Target, the ribosomal silencing factor RsfS from Alphaproteobacteria: MKNQNKIRELGNKERAIDIKDLVLSCLDRDKAEDVTLIDLEGKADFAHFMVVASGRSTRHVNSLAEKILADIKNEGFGGVGVEGMKEGNWVLIDALDVVIHIFIPEVRENYNIEKMWNFTLPVERTEA

Starting antibody Fv: VH: QVQLQQSGAEVKKPGSSVKVSCKASGGGISNLIISWVRQAPGQGLEWMGGIIRIYRYPNYAQKFQGRVTITADESTSTAYMELSSLRSEDTAVYYCAQLDLRYFPLDYWGKGTLVTVSS VL: SYVLTQPPSASGTPGQRVAISCSGSNSNIGSNGAHWYQQLPGAAPKLLIYSNNNRPSGVPDRFSGSNSGTSASLAISRLQSEDEADYYCAALDDSLRSFVFGGGTKVTVL

Folding the sequences together gives this model.
């Protein structure tokens, strides 16, 4: 049986840039608001990029998420996880190399997503 | 509203391993981070580690690094904590708890799982 | 040993005010605030106070929290017999990249 608990394996930075550009293009096309790109190099190692955006309503948040999922699938990037679609207040899309958070604005103000980086510290591995 | 249901009590011999489960229901994305906390009889609370469920990305307290493995199965909304090379001092109640992302308290707790390590 | 320092015990009679101190550092309470948990005998811990002085819905207003610098305090006013429990302070620690607890304070109602 496959072990769904395997350690997270990221693609290279070039692949991550392709996914990131696809996601940003989708968000721009469908009029997402307050789009923030965070390059995680030197900050966290669970992804290469984090994208944070707002939708105007729960319906808009869900629509943005659906379109991102469809675009990722159409470009052949697999292995995408999603949480929060039923409520639409906060949707998380995990595309491994890129993680995307889409909020309605009042929920976005309440959550400290940036602090999550400090909690997700690297496994103790030193080469020097 | 998050509810955390833990697996039942276990009796283990020294040198073996134990794997405790924590099934999350309700709360949706608010149960994104599940932590594990233990409490030996008559002792205080001790954070062991946690996991960002959807990323399957664990973080371990230094004391337990190398002996603890925290995992998640998103198809069943279940987190697991496995502690290896058990000793008698590992006898404790093991709790899972949801870490809230607003102010980072351990907000909702499971009822705990007693693990007894004896010869 | 515990990263946060609490007295091991405190006591009072019904109606009195009991305060519990918690001493930390800049990397925990100073940066992130303190949380407080009540643990009744045989039960899981329950969140009483988060981020220094916020009370979750359902927690009586006789429980209050405060902080000063790297230290925090839980106050129980109008002490009742059901408040007899262990109380823990806790915080996220930026330096340890961990959640940390105090050693707990056993409150006895005389």
């Amino acid at each position: 049986m496959k072990n769904q608990n395997k350690i997270r394996e990221l693609g290279n930075k070039e692949r991550a840039i392709d996914i990131k550009d696809l996601v940003l293009s989708c968000l721009d096309r469908d009029k997402a608001e307050d789009v923030t790109l965070i390059d995680l190099e030197g900050k966290a190692d669970f992804a290469h990029f984090m994208v944070v955006a707002s939708g105007r309503s729960t319906r808009h948040v869900n629509s943005l998420a659906e379109k991102i999922l469809a675009d990722i699938k159409n470009e052949g990037f697999g292995g995408v996880g999603v949480e929060g679609m039923k409520e639409g207040n906060w949707v998380l899309i995990d595309a491994l190399d890129v993680v995307i958070h889409i909020f309605i604005p009042e929920v976005r103000e309440n959550y400290n997503i940036e602090k999550m980086w400090n909690f997700t510290l690297p496994v103790e591995r030193t080469e020097a | 509203q998050v509810q955390l249901q833990q697996s039942g009590a276990e009796v283990k011999k020294p040198g073996s391993s134990v794997k405790v489960s924590c099934k999350a229901s309700g709360g949706g994305i608010s149960n994104l981070i599940i932590s594990w906390v233990r409490q030996a009889p008559g002792q205080g609370l001790e954070w062991m580690g946690g996991i960002i469920r959807i990323y399957r990305y664990p973080n371990y307290a230094q004391k337990f690094q190398g002996r603890v493995t925290i995992t998640a199965d998103e198809s069943t909304s279940t987190a697991y904590m496995e502690l290896s090379s058990l000793r008698s001092e590992d006898t404790a109640v093991y709790y899972c708890a949801q870490l809230d992302l607003r102010y980072f308290p351990l907000d909702y707790w499971g009822k705990g799982t007693l693990v007894t390590v004896s010869s | 040993s515990y990263v946060l320092t609490q007295p091991p015990s405190a006591s009072g009679t019904p109606g009195q005010r009991v305060a519990i101190s918690c001493s930390g550092s800049n990397s925990n309470i100073g940066s992130n605030g303190a949380h407080w948990y009540q643990q009744l005998p045989g039960a899981a811990p329950k969140l009483l106070i988060y981020s220094n002085n916020n009370r979750p819905s359902g927690v009586p207003d006789r429980f209050s929290g405060s902080n000063s610098g790297t230290s925090a305090s839980l106050a129980i006013s109008r002490l009742q017999s059901e408040d007899e429990a262990d109380y823990y302070c806790a915080a996220l620690d930026d330096s340890l990249r961990s959640f940390v607890f105090g050693g707990g304070t056993k409150v006895t109602v005389l």

The site spans strand residues E83, W90, L92, D94 and V99, loop residues around D45 and F46, and a stretch of helix and loop from N110 to L121. The heavy chain makes most of the starting contacts. Binder residues carry H: (heavy) or L: (light), target residues have no prefix, and numbering is sequential along each chain. All structures and effects come from comparing computed models, not from measurement.

## Trial 1

After I to W at position H:54 and R to F at position L:97, the interface is plausibly less stable than the starting one. H:I54 rests against E83, L92 and D94, and L:R97 against L121. The variant has no reliable pose. Tryptophan may be too bulky for this strand surface, though the light-chain edit could also be responsible.

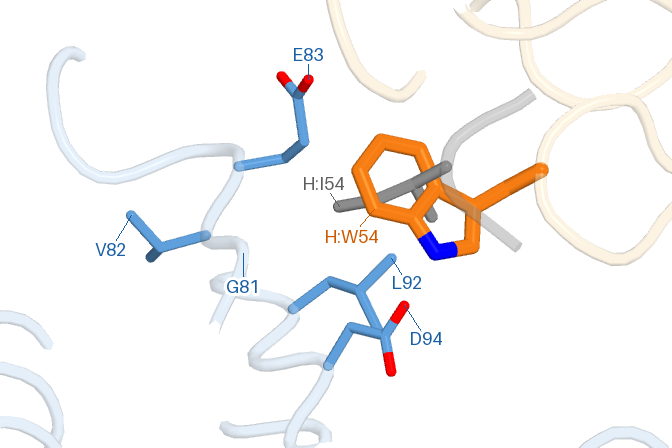
I to W at position H:54, with the old side chain gray, the new one orange, and target residues including E83, L92 and D94 blue. The close-ups each come from a single predicted structure, whose polar contacts are dashed; the description keeps to bonds found in a majority of the models.

## Trial 2

Under Y to H at position H:55 and L to N at position L:96, the interface is predicted to weaken. H:Y55 contacts R8, F46, L92, D94 and V99 and hydrogen-bonds to the target's H101, whereas H:Y55's partner in this trial, L:L96, has no consistent contact. The variant cannot be placed with confidence. A polar histidine may suit the F46 and V99 patch poorly.

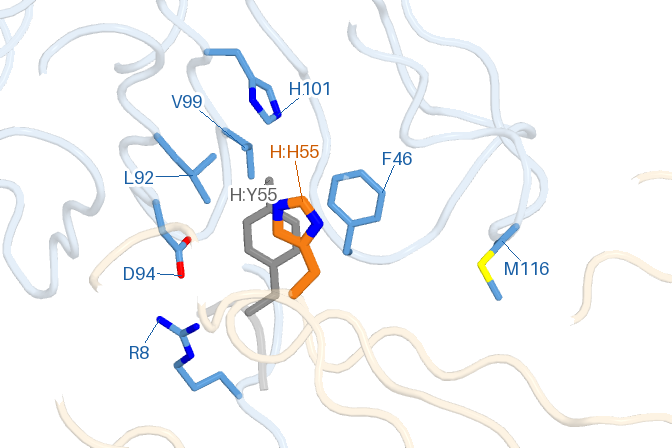
Y to H at position H:55, among R8, F46, L92, D94, V99 and H101.

## Trial 3

The binder bearing I to R at position H:33 and N to K at position H:59 is expected to stick far worse than the current lead. H:I33 lies against M116 and F119, and H:N59 hydrogen-bonds to the F119 backbone. No dependable pose emerges. Two long, charged side chains probably fit badly beside these nonpolar residues.

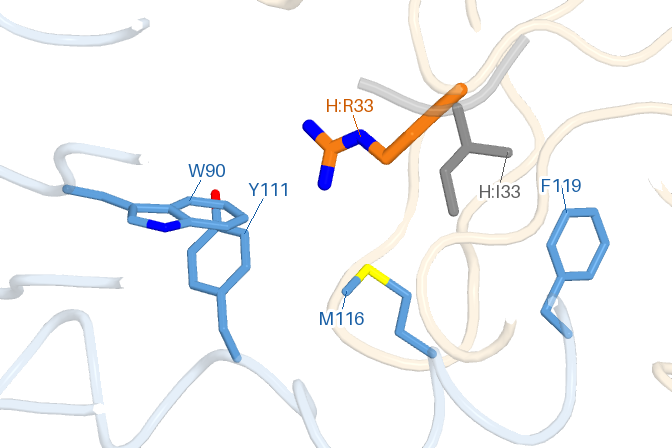
I to R at position H:33, laid onto the earlier pose near W90, Y111, M116 and F119.

## Trial 4

After G to F at position H:50 and F to S at position H:104, the interface is plausibly about as stable as before, and the lead stands. H:G50 only grazes F119, while H:F50 reaches M116, F119 and T120. Conversely, H:S104 gives up the phenylalanine's contacts with N112 and K115 and just brushes N110. The pose moves, gaining contacts with M50 and the N118 backbone but shedding some with E83, R8 and N5. Gains and losses may cancel.

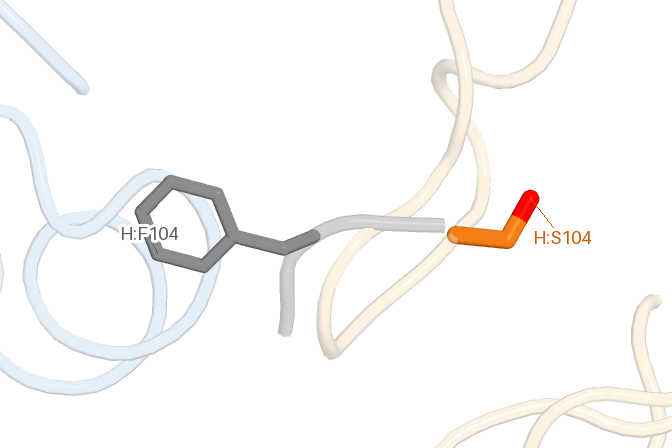
F to S at position H:104, with the old binder laid onto the new pose and no target residue close enough to draw.

## Trial 5

Under P to L at position H:58 and L to H at position L:92, the modelled interface becomes weaker. H:L58 skims T120 and P122, where proline has no consistent contact, and L:H92 meets F119 more fully than leucine does. However, the binder shifts, separating H:I29 from L92, H:Y55 from R8 and H:T71 from N5. These losses may outweigh the local gains.

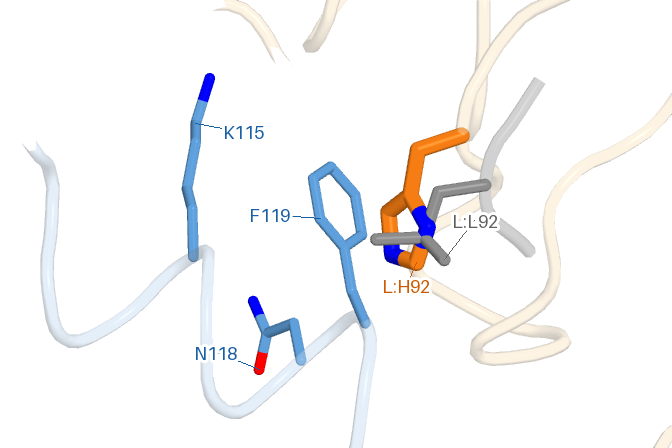
L to H at position L:92, beside K115, N118 and F119.

## Trial 6

The binder bearing I to F at position H:29 and Y to L at position H:55 is predicted to stick worse than the current lead. H:I29 sits against E83, W90 and L92, where a rigid ring might not fit, and leucine cannot make the tyrosine's side-chain hydrogen bond to H101. The variant's pose is uncertain, and this trial cannot separate the two effects.

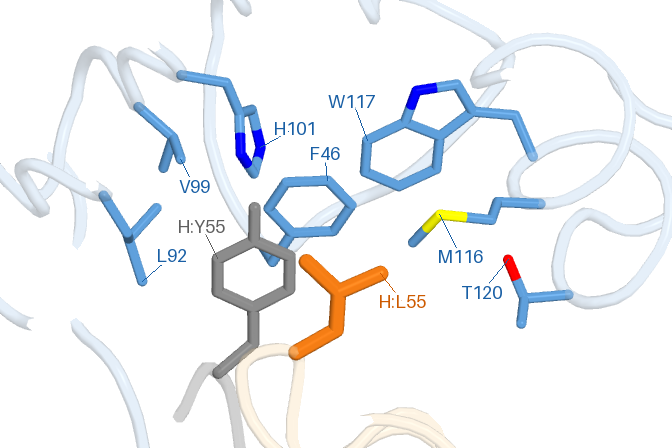
Y to L at position H:55, near F46, L92, V99 and H101.

## Trial 7

After R to K at position H:102 and R to P at position L:97, predicted stability is about unchanged, and neither edit is adopted. H:K102 keeps the arginine's contact with N110 but not with Y111. L:P97 still touches L121, suggesting that this contact needs no positive charge. Elsewhere, H:T71 leaves N5.

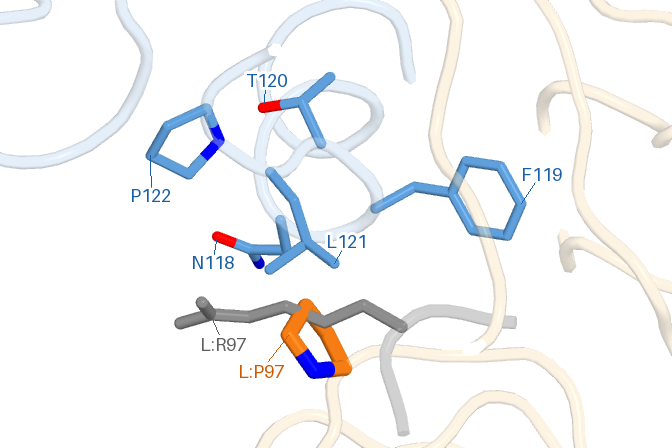
R to P at position L:97, alongside target residues N118 to P122.

## Trial 8

Under Y to L at position H:55 and S to A at position L:98, the interface is predicted to strengthen, and this variant becomes the current lead. H:L55 retains R8, F46, D94 and V99, loses L92 and H101, and gains a hydrogen bond from its backbone to R8. The pose shifts, and H:I29 also leaves L92. Position L:98 has no consistent contact in either form.

A compact nonpolar side chain thus appears sufficient at H:55, although neither edit is isolated. Because the same leucine appears in trial 6, the phenylalanine at H:29 is the likelier liability there.

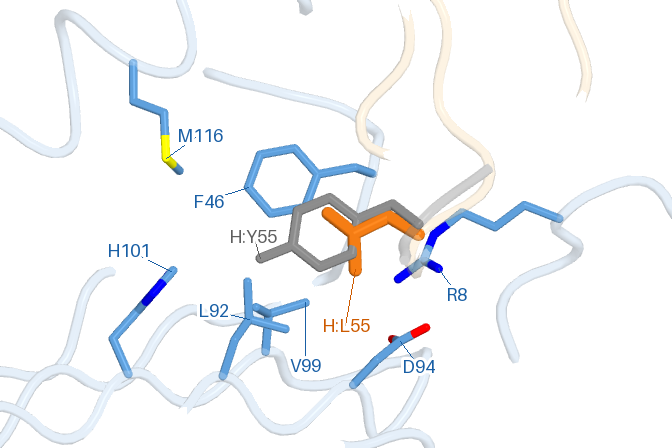
Y to L at position H:55, among R8, F46, L92, D94, V99 and H101.

## Trial 9

The binder bearing I to L at position H:51 and R to Y at position H:53 is expected to stick far worse than the current lead. H:R53 forms a salt bridge with E83, which neutral tyrosine cannot replace. H:I51 has no regular target contact but may support the loop. The variant has no reliable pose, and either change could contribute.

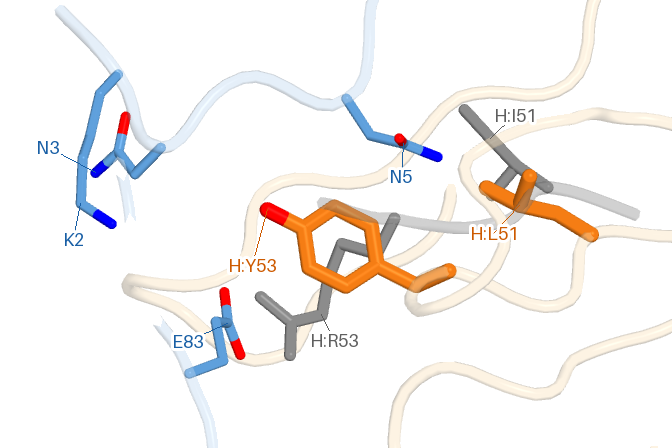
R to Y at position H:53 and I to L at position H:51, near K2, N3, N5 and E83.

## Trial 10

After Y to L at position H:57 and P to G at position H:58, the interface is plausibly far less stable. H:Y57 hydrogen-bonds to D45 and lies against D45, F46 and P122, which H:P58 also grazes. The binder can no longer be positioned confidently. Leucine lacks the hydroxyl and the ring, and glycine may loosen a backbone that proline restrains.

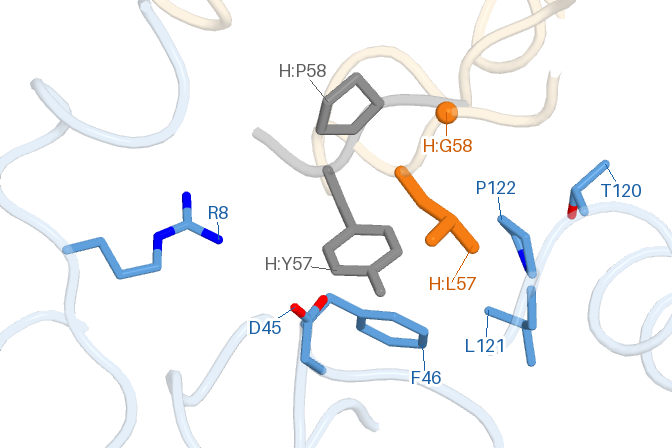
Y to L at position H:57 and P to G at position H:58, near D45, F46 and P122.

## Trial 11

Under P to D at position H:58 and L to N at position H:99, the modelled interface becomes much weaker. In the current lead, H:P58 only brushes P122 and H:L99 has no consistent contact, so lost contacts do not explain why no dependable pose emerges. All three replacements of H:P58 occur in poorer variants, hinting at a structural role, though each accompanies another edit.

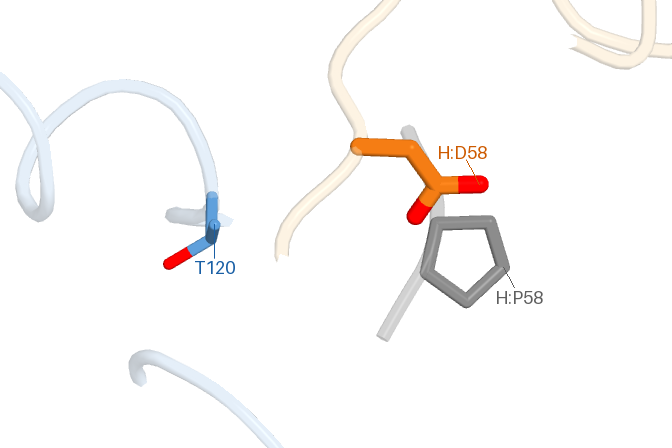
P to D at position H:58, near T120.

## Trial 12

The binder bearing I to L at position H:29 and R to K at position H:102 is predicted to stick better than the current lead, and replaces it. H:L29 preserves the contacts with E83 and W90. Where arginine touches only Y111, H:K102 also meets N110 and hydrogen-bonds to the E109 backbone.

As the pose adjusts, H:L101 forms a backbone-to-backbone hydrogen bond with N112, H:F104 reaches N112 and H:Y57 reaches T120, while H:I54 loses L92. Closer engagement of E109 to N112 may explain the gain. Lysine brings no evident benefit in trial 7, however, so it may depend on the accompanying edits.

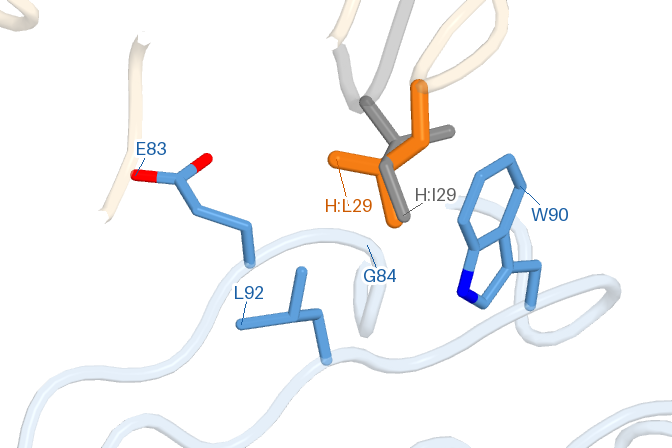
I to L at position H:29, beside E83, G84, W90 and L92.

## Trial 13

After L to W at position H:99 and R to D at position L:97, the interface is plausibly far less stable. H:L99 now contacts F119, and L:R97 contacts L121. The variant's placement is uncertain. Tryptophan may crowd F119, and a short, charged aspartate may suit L121 less well than proline or the hydrocarbon stem of arginine.

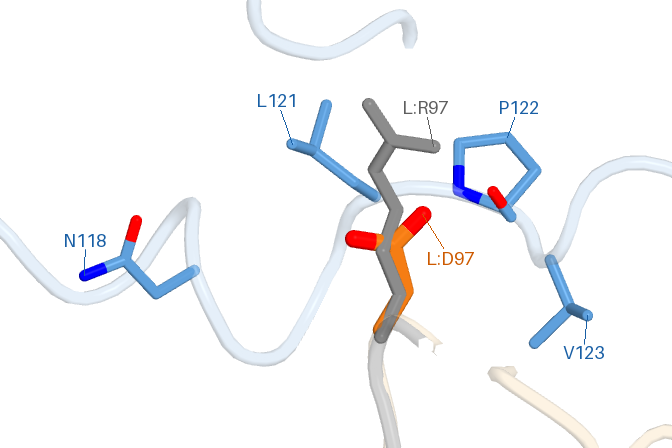
R to D at position L:97, laid onto the earlier pose near N118, L121, P122 and V123.

## Trial 14

Under R to N at position H:56 and D to T at position L:93, the interface is predicted to strengthen, giving a new current lead. Neither position contacts the target consistently before or after. The pose shifts so that H:F104 gains F119 while H:W47 loses it. The contacts do not clearly explain the gain, which may be indirect.

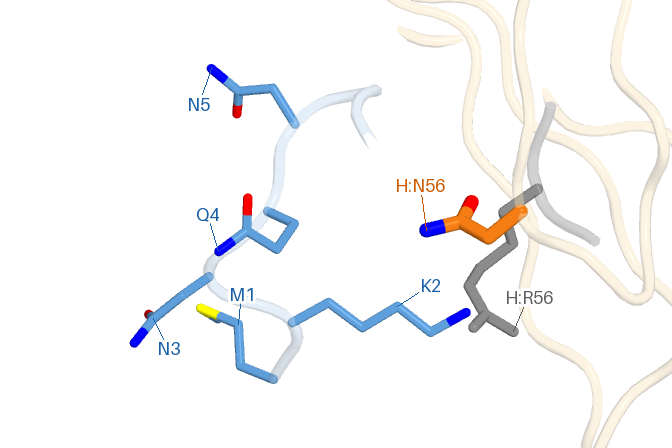
R to N at position H:56, near target residues M1 to N5.

## Final design

The best design overall is the lead from trial 14: VH: QVQLQQSGAEVKKPGSSVKVSCKASGGGLSNLIISWVRQAPGQGLEWMGGIIRILNYPNYAQKFQGRVTITADESTSTAYMELSSLRSEDTAVYYCAQLDLKYFPLDYWGKGTLVTVSS VL: SYVLTQPPSASGTPGQRVAISCSGSNSNIGSNGAHWYQQLPGAAPKLLIYSNNNRPSGVPDRFSGSNSGTSASLAISRLQSEDEADYYCAALTDSLRAFVFGGGTKVTVL

It carries H:L29, H:L55, H:N56, H:K102, L:T93 and L:A98. Its modelled pose is confident, and it is predicted to bind far better than the starting design.

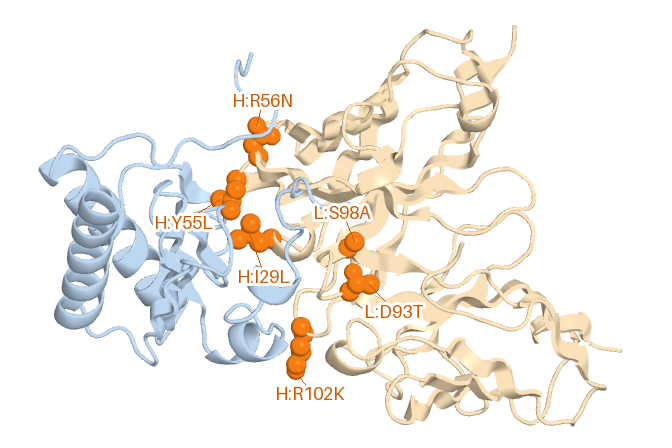
The final complex, with the target pale blue, the binder pale orange and side chains that differ from the start as orange spheres.

## What the target favors

The predictions favor medium-sized aliphatic side chains against the strands: H:L29 and H:L32 at W90, H:I54 at E83, and H:L55 at F46 and V99. H:I52 adds nonpolar contact with F46 and M116, and H:F104 supplies a ring against M116 and F119, with L:L92 also meeting F119. Polar contacts complement this packing: H:Y57 bonds to D45, H:K102 and L:R97 to the E109 and K43 backbones, and the H:L55 and H:L101 backbones to R8 and N112.

Because edits come in pairs, the cautions are tentative. The predictions disfavor large rings at H:29, H:54 and H:99, histidine at H:55, positive charges at H:33 and H:59, and aspartate at L:97. They support keeping H:Y57, H:P58 and H:R53, although the H:R53 salt bridge is not among the final contacts. Acidic H:E74 remains close to E83, a possible repulsion that no trial tests.